Interviewer: The target is a transcriptional repressor from Vallitalea.

Target sequence: MDFNKVIDLLKNSGYKLTNQRKIIIEALYHSDKPISMEEWLLLTKDKNPGINLSTIYRNIDVLEDLGLLEKIRPKDDSIKYTLNLMENHSHFLICKRCGKAEAIECCLSKEFKKVIEDKEFDLIEHNLELYGYCKECHNELDKK

Starting binder sequence: SPSIDERLLTAYEARERFPDEDIEELFKIFYEAYDKFVDLPDEEFKKKYDEYIERNRDRIEELFDKIERKIAAQ

Backbone model:
């Protein structure tokens, strides 16, 4: 999904595209890795000094309503934010060295679905974040 | 002393960890300020938003104090 399709989804859902909202979404769209709230504020304030944390928080709710936001919760670090641009449910490969996140299409395995069914559990959501090293960082760590 | 943005960040992080009616009321005030003026040009938005927050200063401060005490008790 490209940026124009993100904007069309927002407008078709009844949200007005303001200058502030565009800047807030663009900061996520152009980032090659999930960003912290502090980084998000810094990037957006540089372009529109009137943007503050409450403005960003309100737009988090808008993006979540549209299914366009992912929150990534590193064990020992602040919450990171990125756009979910995939049409199917996705999980993330997260590089521990550079922080880049790559969305992958993944489905629960037949075996996992069977276990859930056998326990008569009503699964309403799942989330998976896979941590490792991207190709570039893996090659750098193996360099001799 | 911490800025409003710093106190909001602390409250938002707590919101992610546990449900709390004072936290929800705090964000309701800021969201109403945003929603009420979001269609205005940026300069008018900032002025009206800031005036709305100032009119609610006493309640906002009370909520921050309550929330920060709850966080400290965790």
């Amino acid at each position: 999904m490209d940026f124009n399709k993100v904007i069309d989804l927002l407008k078709n859902s009844g949200y007005k595209l303001t200058n502030q909202r565009k800047i807030i979404i663009e900061a996520l769209y152009h980032s090659d890795k999930p960003i912290s709230m502090e980084e998000w504020l810094l990037l957006t304030k540089d372009k529109n000094p009137g943007i503050n944390l409450s403005t960003i928080y309100r737009n988090i709710d808008v993006l979540e309503d549209l299914g366009l936001l992912e929150k990534i919760r590193p064990k020992d670090d602040s919450i990171k934010y990125t756009l979910n641009l995939m049409e199917n449910h996705s999980h993330f490969l997260i590089c521990k060295r550079c922080g880049k996140a790559e969305a992958i299409e993944c489905c629960l395995s037949k075996e996992f679905k069977k276990v859930i069914e056998d326990k008569e559990f009503d699964l309403i959501e799942h989330n998976l974040e896979l941590y490792g090293y991207c190709k570039e960082c893996h090659n750098e760590l193996d360099k001799k | 002393s911490p800025s409003i943005d710093e106190r909001l960040l602390t409250a938002y992080e707590a919101r992610e960890r546990f449900p709390d009616e004072d936290i929800e009321e705090l964000f309701k005030i800021f969201y109403e300020a945003y929603d009420k003026f979001v269609d205005l040009p940026d300069e008018e938005f900032k002025k009206k938003y800031d005036e709305y927050i100032e009119r609610n200063r006493d309640r906002i401060e009370e909520l921050f104090d309550k929330i920060e005490r709850k966080i400290a008790a965790q």

Designer: Every structure and binding outcome here is predicted by computation rather than measured.

Interviewer: Do the binder mutations D39W and F45Y improve binding?

Designer: No, predicted binding stays about the same, so neither is kept. Binder Trp39 gives up a salt bridge to target Lys16 and instead lies against Lys16 and Thr18. Binder Tyr45 only grazes target Gln20, where phenylalanine packed.

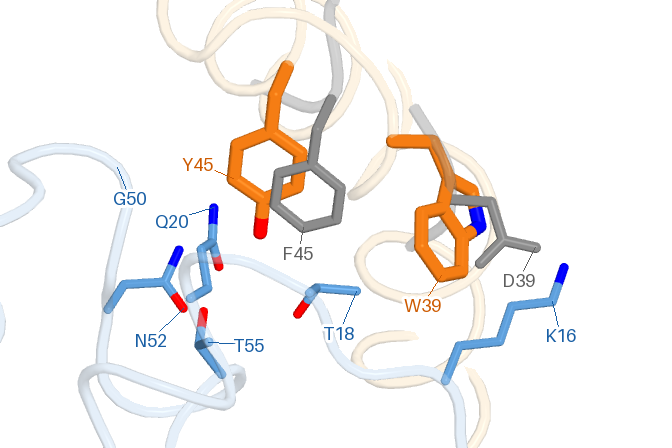
F45Y and D39W near target Lys16, Thr18 and Gln20, with old side chains gray, new ones orange and target residues blue. Each close-up shows one of several predicted models, with close polar atoms joined by dashes; some don't hold up in repeat predictions, and the text doesn't count them.

Interviewer: Does the F30T, F45T mutant retain, exceed or fall short of the starting design's binding?

Designer: It is predicted to fall short. The binder's phenylalanines rested on target Ser54 and Gln20, and threonines may be too small to replace them. The mutant cannot be placed reliably, so its contacts are unknown.

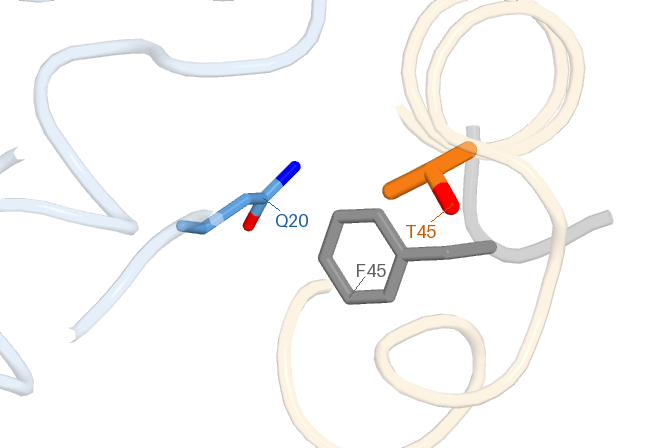
F45T beside target Gln20.

Interviewer: Is the E16D, D42E mutant better, worse or the same?

Designer: The same, by prediction, so the starting design stays. Both mutations preserve charge: binder Asp16 still pairs with target Lys71 and Arg73, though it leaves Ile79, and binder Glu42 keeps the hydrogen bond to target Asn48.

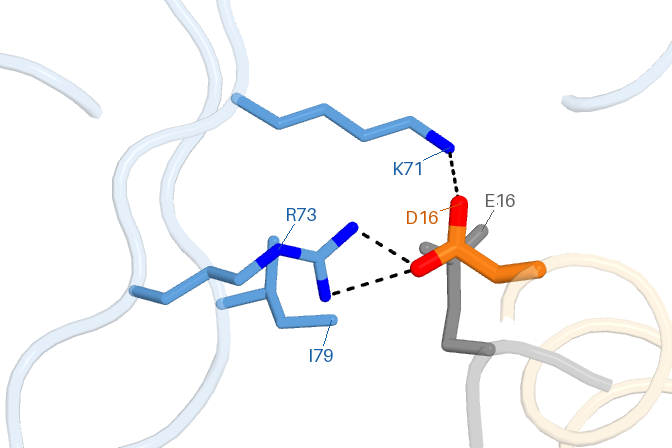
E16D with target Lys71, Arg73 and Ile79.

Interviewer: Do V38Q and D42G leave binding unchanged?

Designer: No, predicted binding goes up, and both carry forward. In the binder's loop, the longer Gln38 settles against target Thr18, which valine hardly reached. Binder Gly42 loses the hydrogen bond to target Asn48, while binder Phe45 gains contact with target Gly50 and Thr55. Either mutation could be responsible.

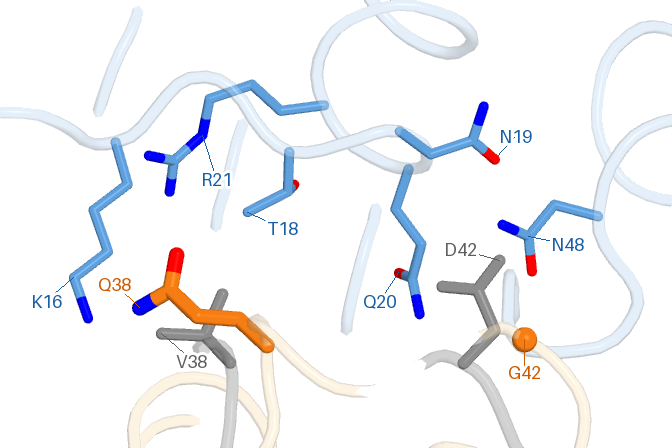
D42G and V38Q near target Thr18 and Asn48.

Interviewer: Is the F45S, K46L version a better binder than the best design so far?

Designer: No, it is predicted to be poorer. Binder Ser45 hydrogen-bonds to target Gln20 but lacks the ring that covered Gln20, Gly50 and Thr55. Binder Leu46 only brushes target Pro49, where lysine packed. The lost packing may outweigh the new bond.

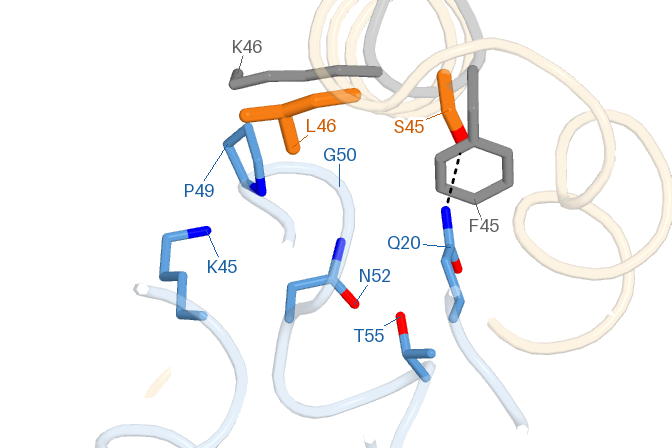
F45S and K46L among target Gln20, Pro49, Gly50 and Thr55.

Interviewer: Would L8V with F30E compromise the binder's hold?

Designer: Yes, the modelled hold weakens. Binder Val8 meets target Tyr57 more closely, and binder Glu30 adds a hydrogen bond to target Ser54, so the contacts don't explain it. Partly burying a charge may be costly.

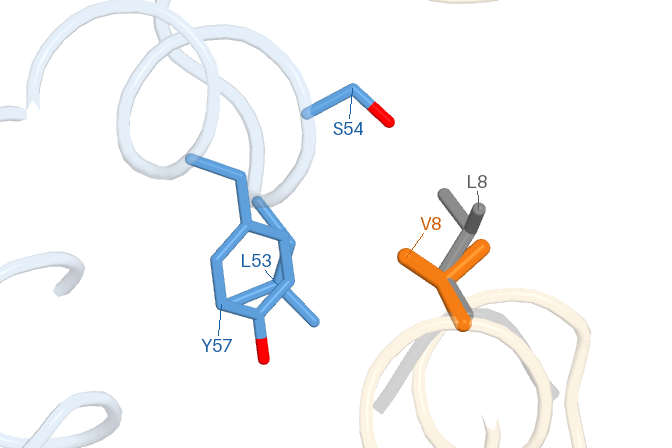
L8V near target Leu53, Ser54 and Tyr57.

Interviewer: Do Y34F and G42D make it bind better?

Designer: No, it is predicted to bind worse. Without a hydroxyl, binder Phe34 loses the hydrogen bond to target Asn59. Binder Asp42 regains its bond to target Asn48, while binder Phe45 withdraws from target Gly50 and Thr55. The two mutations' effects can't be separated.

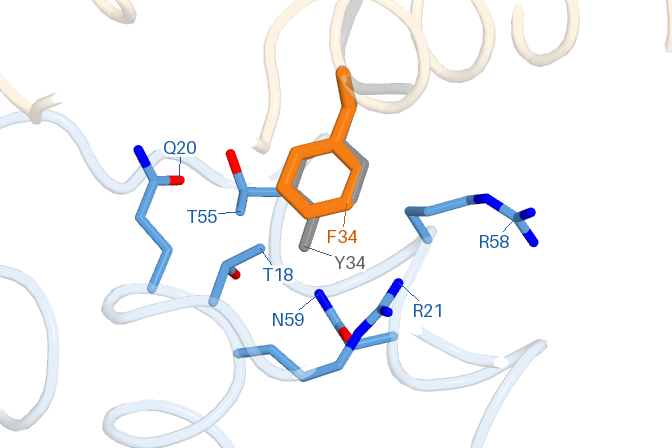
Y34F with target Thr55, Arg58 and Asn59.

Interviewer: Does D39E match, exceed or fall short of the best design so far?

Designer: It exceeds it in predicted binding and is kept. Binder Glu39 preserves the salt bridge to target Lys16. Its extra methylene may let the loop sit more comfortably, since binder Gln38 now reaches target Lys16 and binder Tyr34 reaches target Gln20.

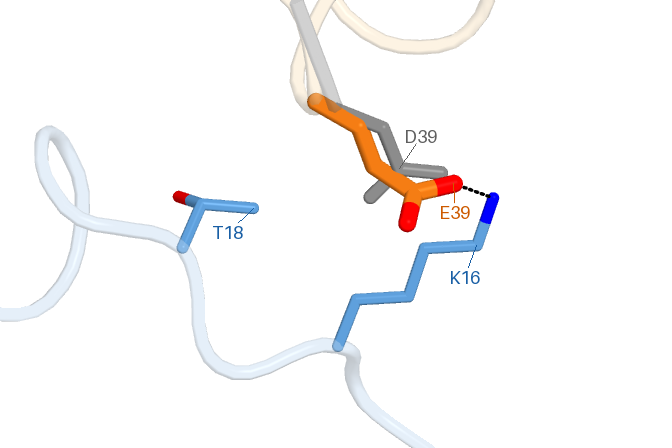
D39E beside target Lys16 and Thr18.

Interviewer: Is Y31N with K46N better, worse or the same?

Designer: Far worse, by prediction. Binder Tyr31 lay across target Tyr57, Arg58 and Asp61, hydrogen-bonding to Asp61 and the Tyr57 backbone. Asparagine keeps only the Arg58 contact. Binder position 46 is peripheral before and after, so losing the tyrosine is the likelier cause.

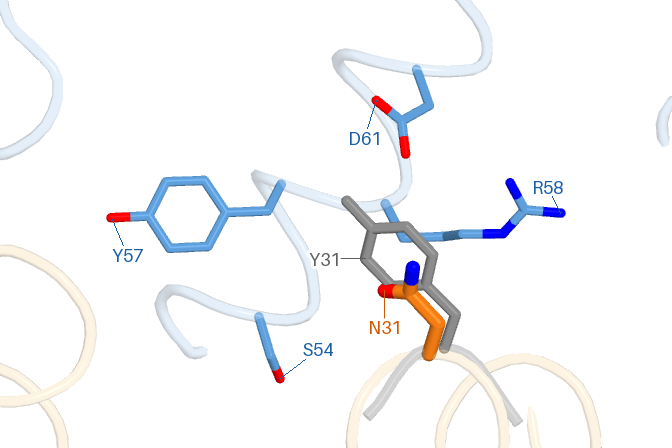
Y31N with target Tyr57, Arg58 and Asp61.

Interviewer: Does E39W leave binding unchanged?

Designer: No, computed binding goes down. Binder Trp39 lies against target Lys16 and Thr18 but cannot form glutamate's salt bridge, and the neighbouring contacts gained with D39E vanish. Since tryptophan roughly matched aspartate earlier, alongside F45Y, glutamate's advantage probably combines reach with charge.

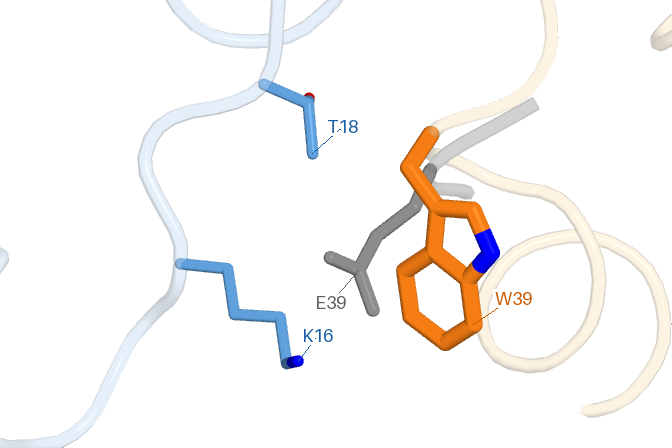
E39W beside target Lys16 and Thr18.

Interviewer: Is the L9A, Y31N version a better binder?

Designer: No, it is predicted to be far poorer, and it sits differently on the target. Binder Ala9 makes a backbone hydrogen bond with target Tyr57, while binder Asn31 shifts to target Asn52, Leu53 and Ser54. This again suggests that Tyr31 anchors the binder.

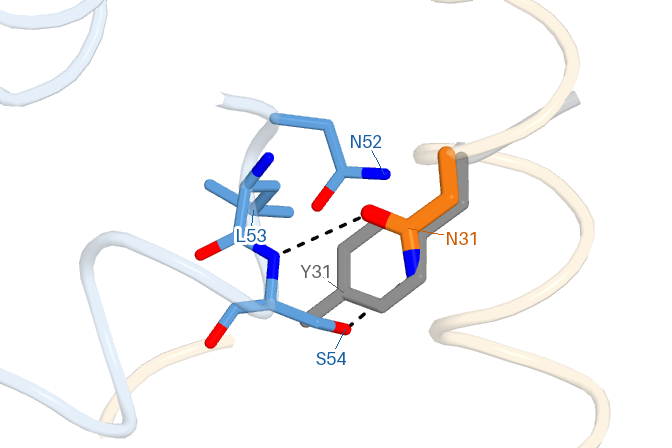
Y31N near target Asn52, Leu53 and Ser54, with the old binder laid onto the new pose.

Interviewer: Would Y12Q with K46R compromise the hold?

Designer: Yes, the predicted hold is far weaker. Binder Tyr12 leaned on target Tyr57, whereas binder Lys46 only skimmed the target. Losing the aromatic contact may matter more, but the mutant has no dependable pose to confirm that.

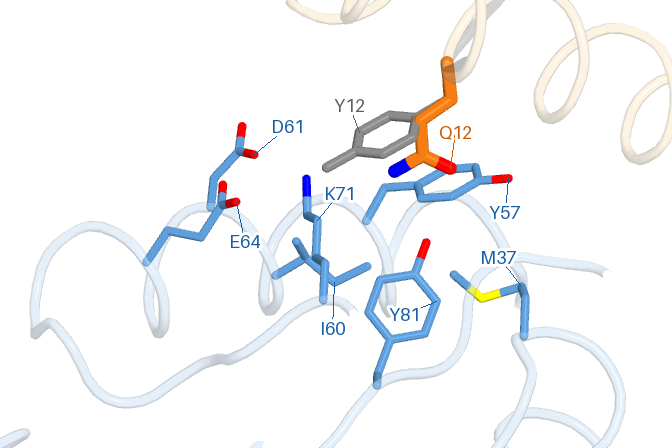
Y12Q near target Tyr57, Asp61 and Lys71, with the mutant laid onto the earlier design's pose.

Interviewer: Do T10I and Y34T improve binding?

Designer: Yes, predicted binding rises, and both are kept. Binder position 10 has no consistent target contact either way. Binder Thr34 still meets target Thr55 and Arg58 but gives up Gln20 and the Asn59 hydrogen bond, so that bond seems dispensable. Its smaller size may let neighbours approach: binder Asp35 now packs against target Arg58, and binder Phe45 against target Gln20.

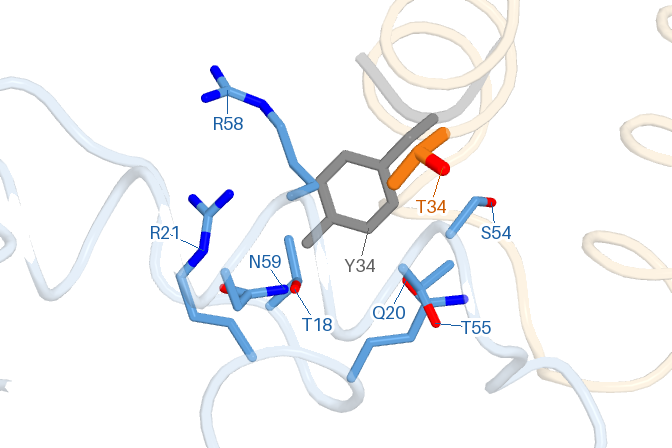
Y34T among target Gln20, Thr55, Arg58 and Asn59.

Interviewer: Does D35I with F45I match, exceed or fall short of that design?

Designer: It falls far short in predicted binding, with no trustworthy pose. Isoleucine can supply neither binder Asp35's salt bridge to target Arg58 nor binder Phe45's flat ring against target Gln20, Gly50 and Thr55. Either loss could matter.

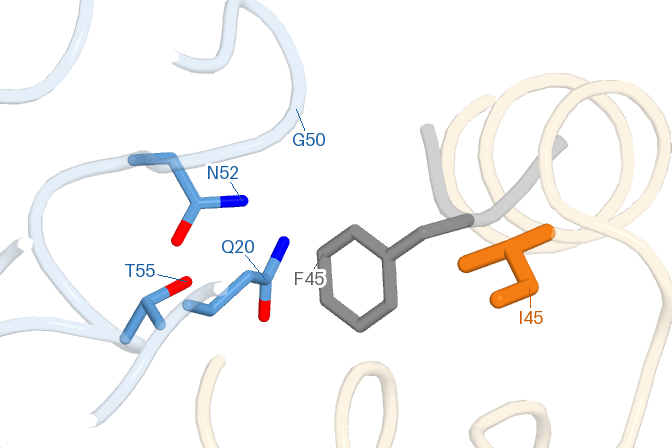
F45I near target Gln20, Gly50 and Thr55.

Interviewer: Is L9A with Y49H better, worse or the same?

Designer: Better, by prediction, and both carry forward. Binder Ala9, like leucine, only grazes target Leu53 and Tyr57. Binder His49 keeps the hydrogen bond to target Ser54 but no longer rests on Asn52. These contacts don't explain the gain.

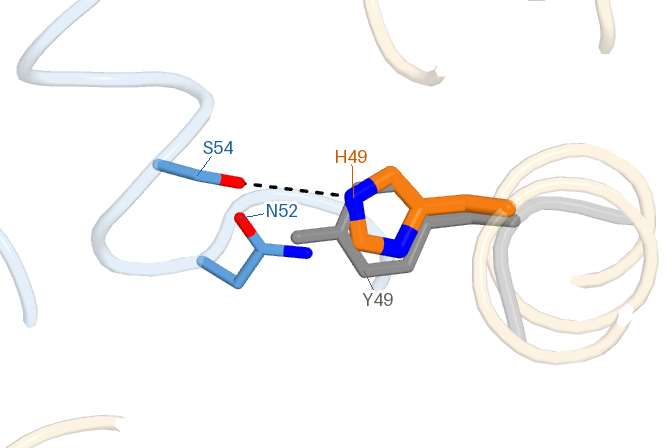
Y49H beside target Asn52 and Ser54.

Interviewer: Do Y12V and E16Q leave binding unchanged?

Designer: No, predicted binding drops sharply. Binder Val12 still touches target Tyr57 but loses tyrosine's hydrogen bond to target Asp61. The binder's neutral Gln16 loses the salt bridges to target Lys71 and Arg73, and any relief of repulsion from nearby Glu64 apparently fails to compensate.

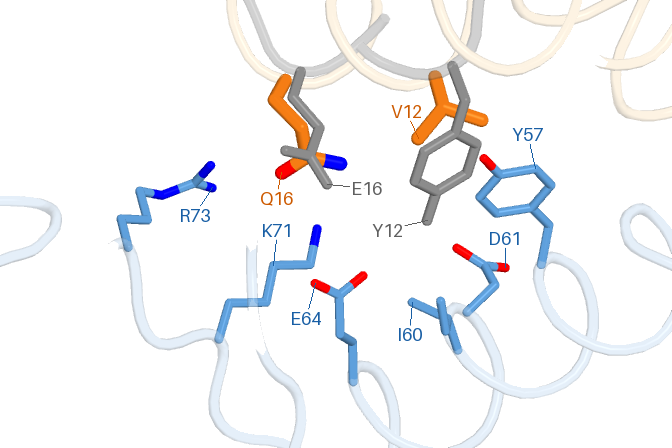
Y12V and E16Q with target Tyr57, Asp61, Glu64, Lys71 and Arg73.

Interviewer: Is the R15N, F27Y version a better binder than the best design so far?

Designer: No, it is expected to be poorer. Binder Tyr27 fits closer to target Tyr57, but binder Asn15 loses arginine's salt bridge to target Asp61. Binder Tyr12 also loses its bond to that aspartate, and binder Leu8 its packing, which together may outweigh the gains.

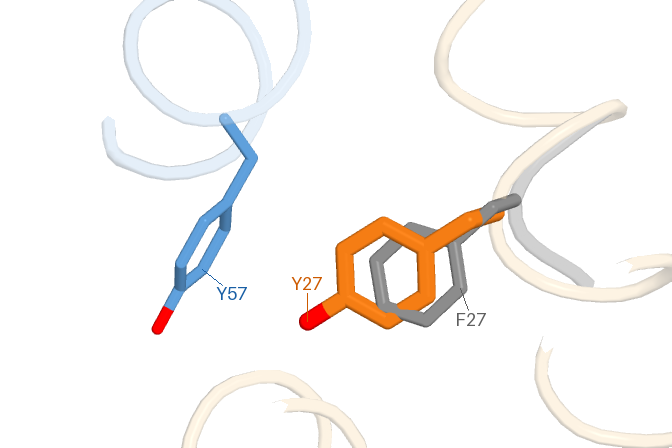
F27Y beside target Tyr57.

Interviewer: Would A9G with K46G compromise the hold?

Designer: Yes, the modelled hold weakens. Both binder positions only skim the target before and after, so contacts explain little. Both lie in helices, which glycine's flexibility may destabilize.

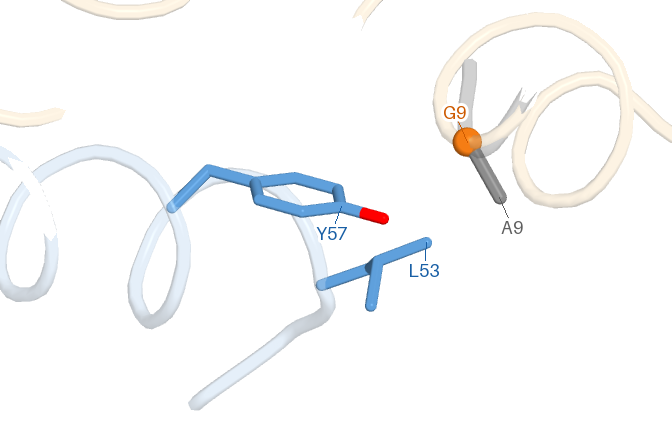
A9G near target Leu53 and Tyr57.

Interviewer: Which design is best overall?

Designer: The one carrying L9A, T10I, Y34T, V38Q, D39E, D42G and Y49H. It is predicted to bind far better than the start, with a confidently modelled interface.

Final sequence: SPSIDERLAIAYEARERFPDEDIEELFKIFYEATDKFQELPGEEFKKKHDEYIERNRDRIEELFDKIERKIAAQ

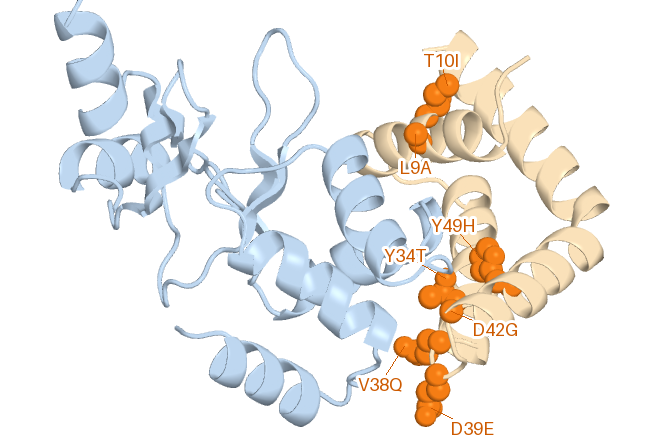
The final complex, with the target pale blue, the binder pale orange and side chains that differ from the start as orange spheres.

Interviewer: What does this target want from a binder?

Designer: The predictions favor aromatic packing flanked by matched charges, though most mutations came in pairs, so individual roles are inferred. Binder Tyr12 and Tyr31 offer rings to target Tyr57 and hydrogen bonds to Asp61. Binder Phe30 covers target Ser54, and binder Phe45 covers target Gln20 and Gly50. The binder's Arg15, Glu16, Asp35 and Glu39 pair respectively with the target's Asp61, Lys71 with Arg73, Arg58, and Lys16.

On the binder, they also favor glutamate over aspartate or tryptophan at 39 and, alongside their partner mutations, a compact threonine at 34, glutamine at 38 and a hydrogen-bonding histidine at 49. They disfavor shrinking the aromatics at 12, 30, 31 and 45, neutralizing the salt bridges, and placing glycines at 9 and 46 together.